# Reshaping a nanobody's interface with a Streptomyces protein

The starting design is a nanobody that rests its CDR2 and CDR3 loops against an SseB protein N-terminal domain-containing protein from Streptomyces. All structures and binding effects here are computed predictions, not measurements.

Target sequence: MRREFTALLGEFRRTAVLLPLSDDGLPLAGDFGGVRWLYTFSDEAALARFAAARGAADQEWAYERVLGARLLDAVAPALRVPCGMAVDVASPGDELLLPPISGVVPDAVAVDAGAYGEGNEQ

Starting nanobody: EVQLVESGGGLVQPGGSLTLSCAASGSIPSNSPMAWYRQAPGKKRELVAGIIVEDFQIYMDSVKGRFTISRDNAKNSVYLQMNSLRAEDTAVYYCAASDSHSALFTPPYWGQGTLVTVSS

Backbone model:
């Protein structure tokens, strides 16, 4: 049964999610398709599943707890690249992609509202 | 049970075009993420293109501008239009899908693959 994307977005925005940090203190991210995807996790168990899938189950992961709304409304805009959220990666059935589009991030940094794509000539 | 069946692979010259098709059967919700992956000999499988939500698609950098992913919900099908093909595009191409809003990076459902060979 299709779940409403808007409802999942609303729940993410109200959730204090875990944002793992790399050794440099930067948010753990993957780049794909011109978008920086921040890895975020609903709880420590979800983060642990991700760590196990990456072969790092016996490592301590540094992370911050951040409200989803703050990630979308403040953190993503501050990165100055198109930025989305990859939620609960490696938790089959619970994974969610929140792309950097209108209605998800502020229009000023939404790729479908013209951010980042203005006449880059080559 | 979800089944994905790819078609449209073949031999093509550099600079040529192919359209890959993936027909889905079973209980995939509308607007679930779907994607094309590929695996060249001796290399890891990699995400080529994905439809994350209606009207938002992503592409790996080396195919952006040359490949287009699209969906026809009435036929329960996803397509990959491949233009300006290069030798490095030679691979087995796989359709992948999820039955929820799960991420395209860990899809639970896979087709058997269709071979694309780009050769002079």
């Amino acid at each position: 049964m299709r779940r409403e994307f808007t409802a999942l977005l609303g729940e993410f925005r109200r959730t204090a999610v875990l944002l793992p940090l790399s050794d440099d203190g930067l948010p753990l991210a993957g780049d794909f398709g011109g978008v920086r995807w921040l890895y975020t996790f609903s709880d420590e168990a979800a983060l642990a599943r991700f760590a196990a899938a990456r072969g790092a189950a016996d490592q301590e992961w540094a992370y911050e707890r951040v409200l989803g709304a703050r990630l979308l409304d403040a953190v993503a805009p501050a990165l100055r690249v198109p930025c989305g959220m990859a939620v609960d990666v490696a938790s089959p059935g619970d994974e969610l992609l929140l792309p950097p589009i209108s209605g998800v991030v502020p229009d000023a940094v939404a790729v479908d509202a013209g951010a980042y794509g203005e006449g880059n000539e080559q | 049970e979800v089944q994905l069946v790819e078609s449209g692979g073949g031999l093509v010259q550099p600079g040529g075009s192919l359209t890959l098709s993936c027909a889905a059967s079973g209980s995939i919700p509308s607007n679930s993420p779907m994607a094309w992956y590929r695996q060249a000999p001796g290399k890891k499988r990699e995400l080529v293109a994905g439809i994350i939500v209606e009207d938002f698609q992503i592409y790996m950098d080396s195919v952006k501008g040359r490949f287009t992913i699209s969906r026809d919900n009435a036929k329960n099908s996803v397509y990959l239009q491949m233009n300006s093909l290069r030798a490095e595009d030679t691979a087995v191409y796989y359709c992948a899908a999820s039955d929820s809003h799960s991420a395209l990076f860990t899809p639970p459902y896979w087709g058997q693959g269709t071979l694309v060979t780009v050769s002079s």

Numbering runs sequentially along each chain, without an antibody scheme. The nanobody's L47, I58, M60 and F105 gather around target F32, while its I52 and F105 meet target W37 and L97. In CDR3, S102 and T106 hydrogen-bond to target E95. Each round changes the nanobody and is compared with the best design so far.

## Round 1: S30K and Y59V

What happens with S30K in CDR1 and Y59V in CDR2? The pair is predicted to destabilize the complex. S30 has no steady partner and Y59 only grazes target F32 and G33. The variant cannot be placed reliably, and those sparse contacts do not explain why.

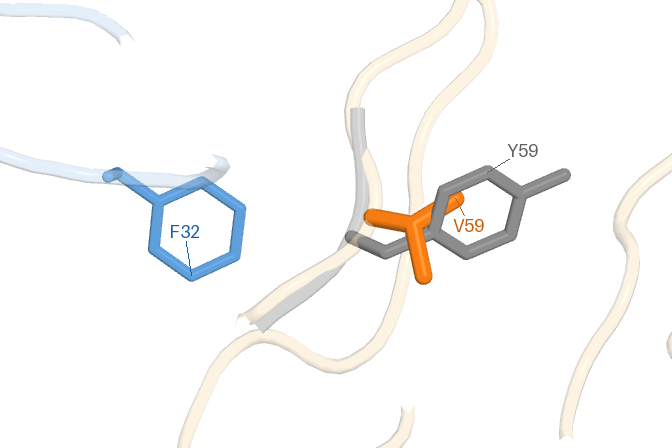
Y59V overlaid on the earlier pose, with the old side chain gray, the new one orange and target F32 blue. Only one of the repeated predictions is pictured each time, with dashes for its possible hydrogen bonds; the text goes by what most predictions agree on, which may be fewer bonds.

## Round 2: A103W and L104Y

Can CDR3 take the aromatic rings of A103W and L104Y? Together they are predicted to destabilize the complex. Both original residues lie against target L97, and A103 also meets target E95. Larger rings may crowd this stretch, though no dependable pose confirms it.

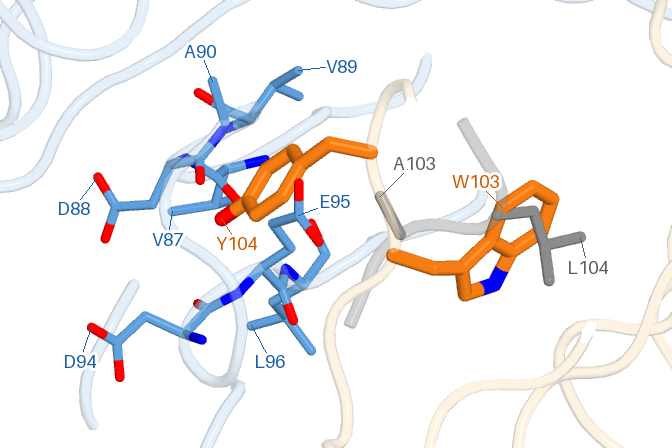
A103W and L104Y overlaid on the earlier pose, near target V89, E95 and L96.

## Round 3: F105Y and T106Y

How do F105Y and T106Y fare further along CDR3? The prediction is a less stable complex, with no settled pose. F105 nestles among target F32, W37 and L97, where an added hydroxyl may be unwelcome. Replacing T106 could also cost its hydrogen bond to target E95.

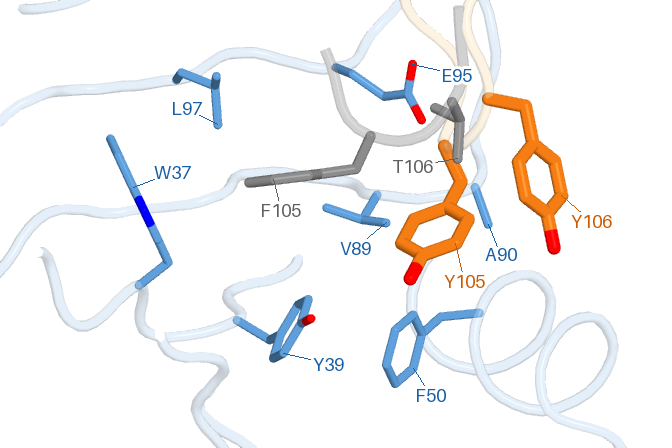
F105Y and T106Y overlaid on the earlier pose, near target W37, E95 and L97.

## Round 4: N31Q and H101D

What about N31Q in CDR1 with H101D in CDR3? These changes are predicted to destabilize the complex, leaving its geometry uncertain. N31 makes no lasting contact, but H101 touches target L8. A charged aspartate plausibly suits that hydrophobic helix residue poorly.

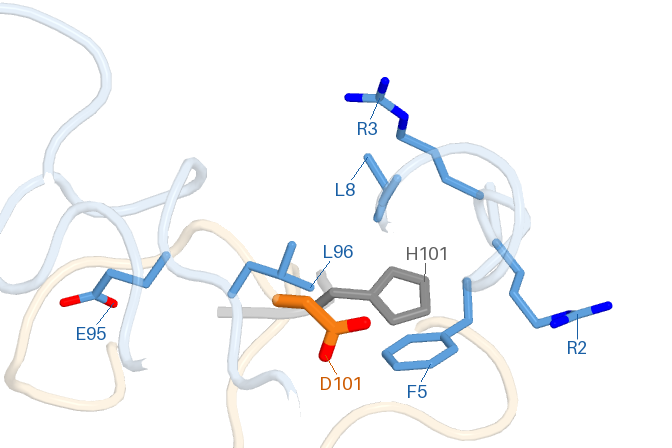
H101D overlaid on the earlier pose, near target F5, L8 and E95.

## Round 5: I52F and T106K

What do I52F and T106K do? They are predicted to destabilize the complex, so the start remains the best design so far. CDR2's I52 fits against target W37, L97 and P99, and CDR3's T106 bonds to target E95. Both replacements may be too large, but there is no trustworthy pose to check.

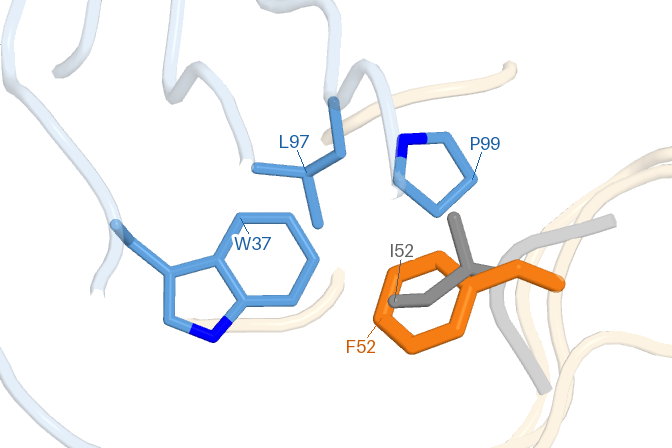
I52F beside target W37, L97 and P99.

## Round 6: I58L and S102N

How does the interface respond to I58L and S102N? The pair is predicted to stabilize the complex greatly, and both changes carry forward. In CDR2, I58 touches only target F32, whereas L58 also reaches target G33 and W37. Leucine's different branching may fit this aromatic patch better, although nanobody I52 loses touch with target W37.

In CDR3, N102 trades serine's backbone hydrogen bond with target E95 for contact with target F5. Nanobody H101 also gains a bond to the backbone of target G93. Neither change can take sole credit.

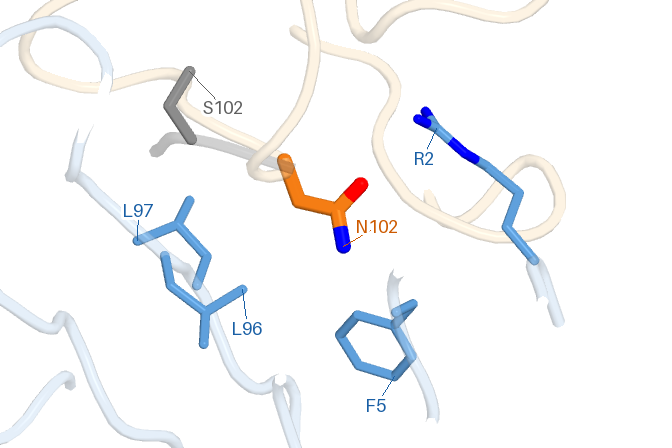
S102N near target F5, L96 and L97, with the old nanobody overlaid on the new pose.

## Round 7: E54L and N102F

Does adding hydrophobic surface through E54L and N102F help? It is predicted to destabilize the complex. CDR2's previously unengaged position 54 now touches target F5 and I101, and F102 extends from target F5 to L8 and L96. However, nanobody H101 loses its bond to target G93 and its contacts with target D94 and E95, which may outweigh the extra packing.

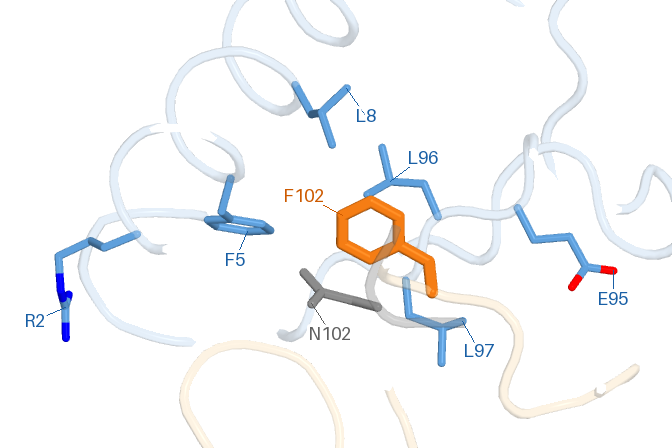
N102F among target F5, L8 and L96.

## Round 8: Q57F and P108G

What follows from Q57F in CDR2 and P108G in CDR3? A large destabilization is predicted, with no reliable pose. Q57 only brushes target Q122, and P108 has no regular partner, so contacts explain little. Glycine might make the loop too flexible.

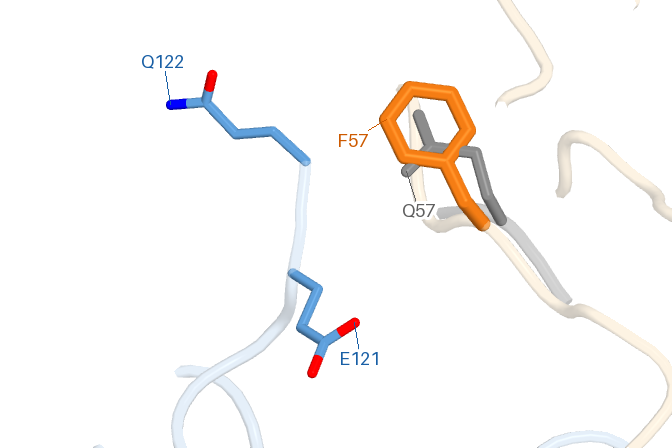
Q57F beside target E121 and Q122.

## Round 9: F56N and N102S

What if F56N accompanies N102S, a return to serine? The combination is predicted to stabilize the complex and becomes the best design so far. S102 keeps the contact with target F5 and adds hydrogen bonds to the backbone of target L97, in a strand. That pairing may offset a loss in CDR2, where F56 covers target P99, I101 and V111 but N56 merely skims I101.

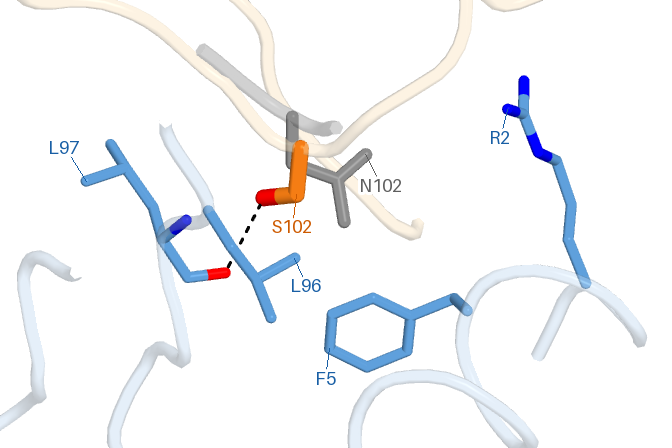
N102S beside target F5, L96 and L97.

## Round 10: N56V and A103N

Where do N56V and A103N lead? They are predicted to destabilize the complex sharply, and no clear pose emerges. N56 has little contact to lose, while CDR3's A103 sits against target E95. As with tryptophan earlier, position 103 may lack room for more than alanine.

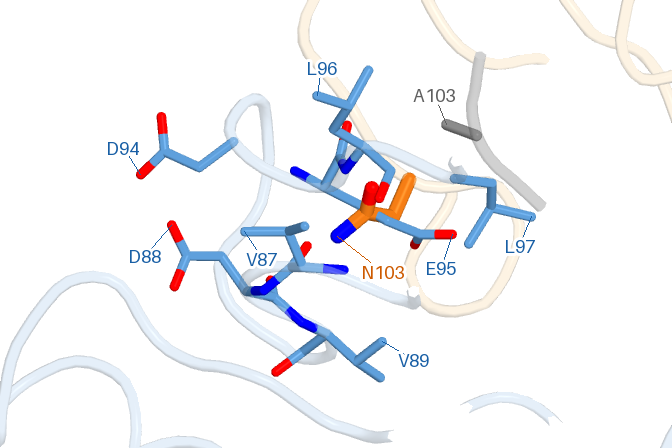
A103N overlaid on the earlier pose, near target E95, L96 and L97.

## Round 11: S32W and V53S

How do S32W in CDR1 and V53S in CDR2 perform? The modelled complex is far less stable, and its arrangement is uncertain. V53 touches target F5 and P99, nonpolar surfaces that serine would probably cover poorly. S32 has no steady contact, but tryptophan there could disturb the neighboring loops.

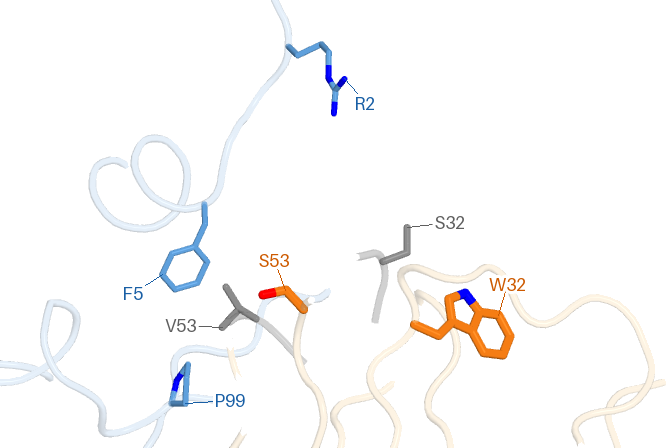
V53S and S32W with target R2, F5 and P99.

## Round 12: Q57E and P108D

What comes of the acidic changes Q57E and P108D? They are predicted to stabilize the complex, and both are kept. Unlike proline, D108 hydrogen-bonds to the backbone of target G93, plausibly tethering CDR3 to that loop. Position 57 makes no steady contact before or after, though its contribution is not isolated. Elsewhere, nanobody L58 regains target W37.

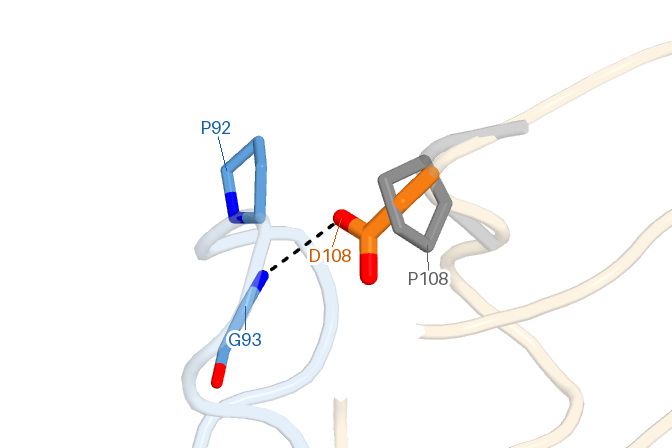
P108D beside target P92 and G93.

## Round 13: L58T and L104I

Can L58T and L104I stand in for the leucines? The swaps are predicted to destabilize the complex severely. L58 contacts target F32, G33 and W37, while L104 meets target F32 and L97 and bonds through its backbone to target E95. Both replacements branch nearer the backbone and may fit poorly, although the variant yields no usable pose.

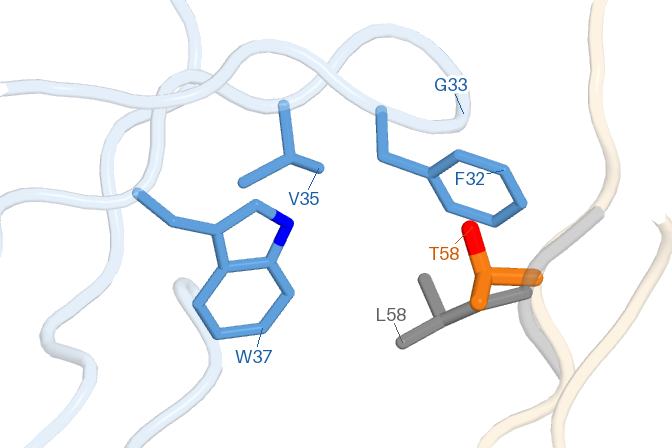
L58T near target F32, G33, V35 and W37.

## Round 14: L58A and H101Y

What happens when L58A shrinks one side chain and H101Y enlarges another? Strong destabilization is predicted, without a convincing pose. Alanine probably cannot span target F32, G33 and W37 as leucine does. Tyrosine may crowd the helix where H101 touches target E4 and L8.

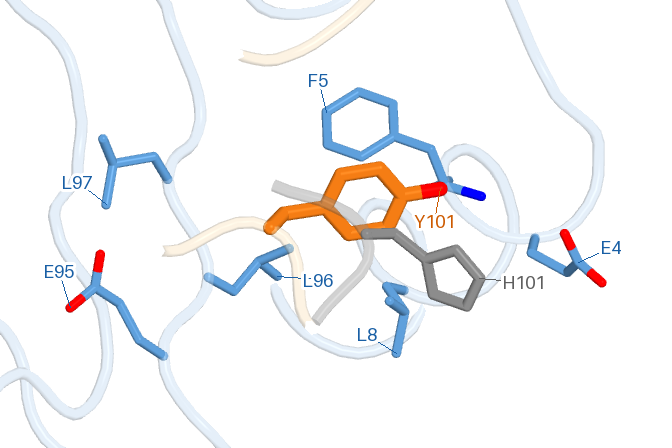
H101Y overlaid on the earlier pose, near target E4, F5 and L8.

## Round 15: Y59Q and D108S

Do Y59Q and D108S shift the balance? They are predicted to destabilize the complex greatly. Position 59 grazes target F32 and G33 either way, but S108 loses aspartate's bond to target G93. Other CDR3 contacts with target E4, F5 and E95 also disappear, suggesting that aspartate helps seat the loop.

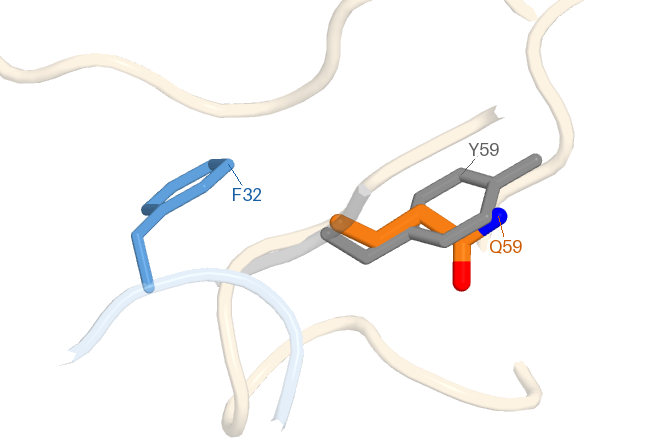
Y59Q beside target F32.

## Round 16: E54R and S102M

How do the longer side chains of E54R and S102M fare? The predicted result is a much less stable complex. R54 trades a hydrogen bond to the backbone of target R2 for one to the backbone of the target's own S102. Nanobody M102 touches target E95 and L96 but gives up serine's bonds to target L97, a plausible source of the loss.

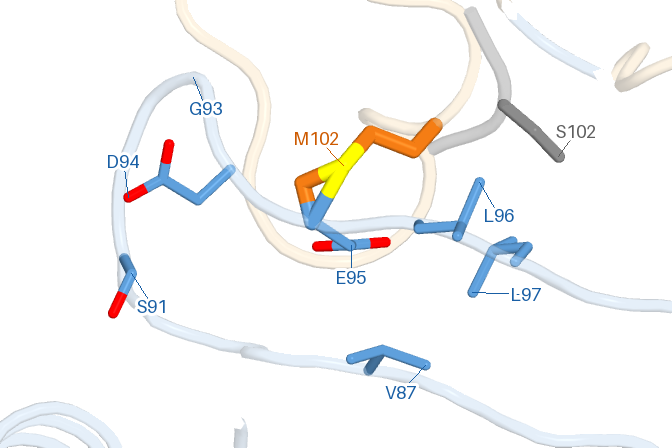
S102M near target E95, L96 and L97.

## Round 17: N56F and H101V

What do N56F and H101V bring? They are predicted to stabilize the complex, and both stay. N56 touches only target I101, whereas F56 spreads across target V35, P99, I101 and V111. Position 101 of the nanobody shifts from target E4 and L8 to F5. Both new side chains meet nonpolar partners, perhaps outweighing lost contacts elsewhere with target R2 and L97.

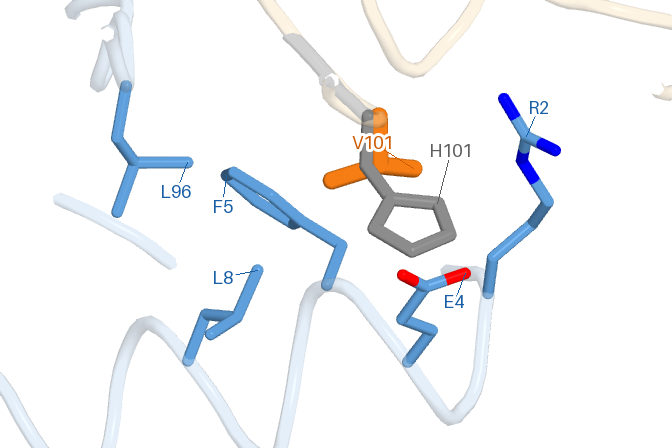
H101V near target E4, F5 and L8.

## The resulting design

The round 17 design ranks best overall, with a complex predicted to be far more stable than the starting one and a confidently modelled interface. Its net changes are Q57E, I58L, H101V and P108D.

Final nanobody: EVQLVESGGGLVQPGGSLTLSCAASGSIPSNSPMAWYRQAPGKKRELVAGIIVEDFELYMDSVKGRFTISRDNAKNSVYLQMNSLRAEDTAVYYCAASDSVSALFTPDYWGQGTLVTVSS

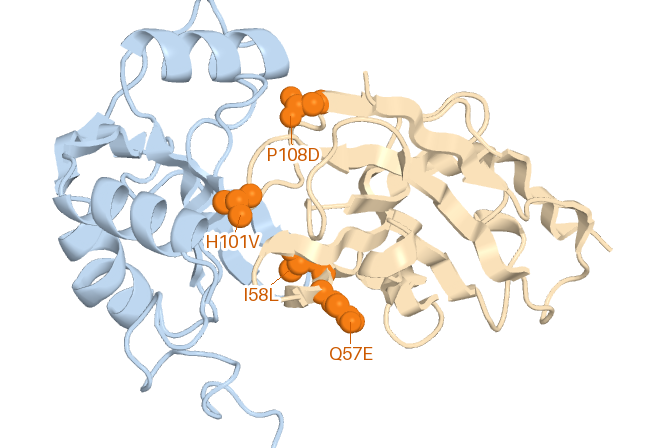
The final complex, with the target pale blue, the nanobody pale orange and side chains that differ from the start as orange spheres.

## What this target wants from a binder

Because changes come in pairs, preferences at single positions are inferences. The predictions favor hydrophobic cover for target F32 and W37, centered on nanobody L58 and F105, with framework L47 and M60 alongside. The nanobody's I52, V53 and F56 extend that cover around target P99, although asparagine also appears at position 56 in an improved design.

In CDR3, they favor compact side chains and backbone recognition: valine at 101 against target F5, serine at 102 bonding to target L97, and alanine at 103. Threonine at 106 joins a hydrogen-bond network around target E95, and aspartate at 108 holds the backbone of target G93.

The predictions disfavor variants that add bulk at nanobody positions 102 to 104 or 106, put small or polar residues at 53 or 58, or remove the aspartate at 108. Extra hydrophobic contact appears to be a poor trade when it costs CDR3 its hydrogen bonds.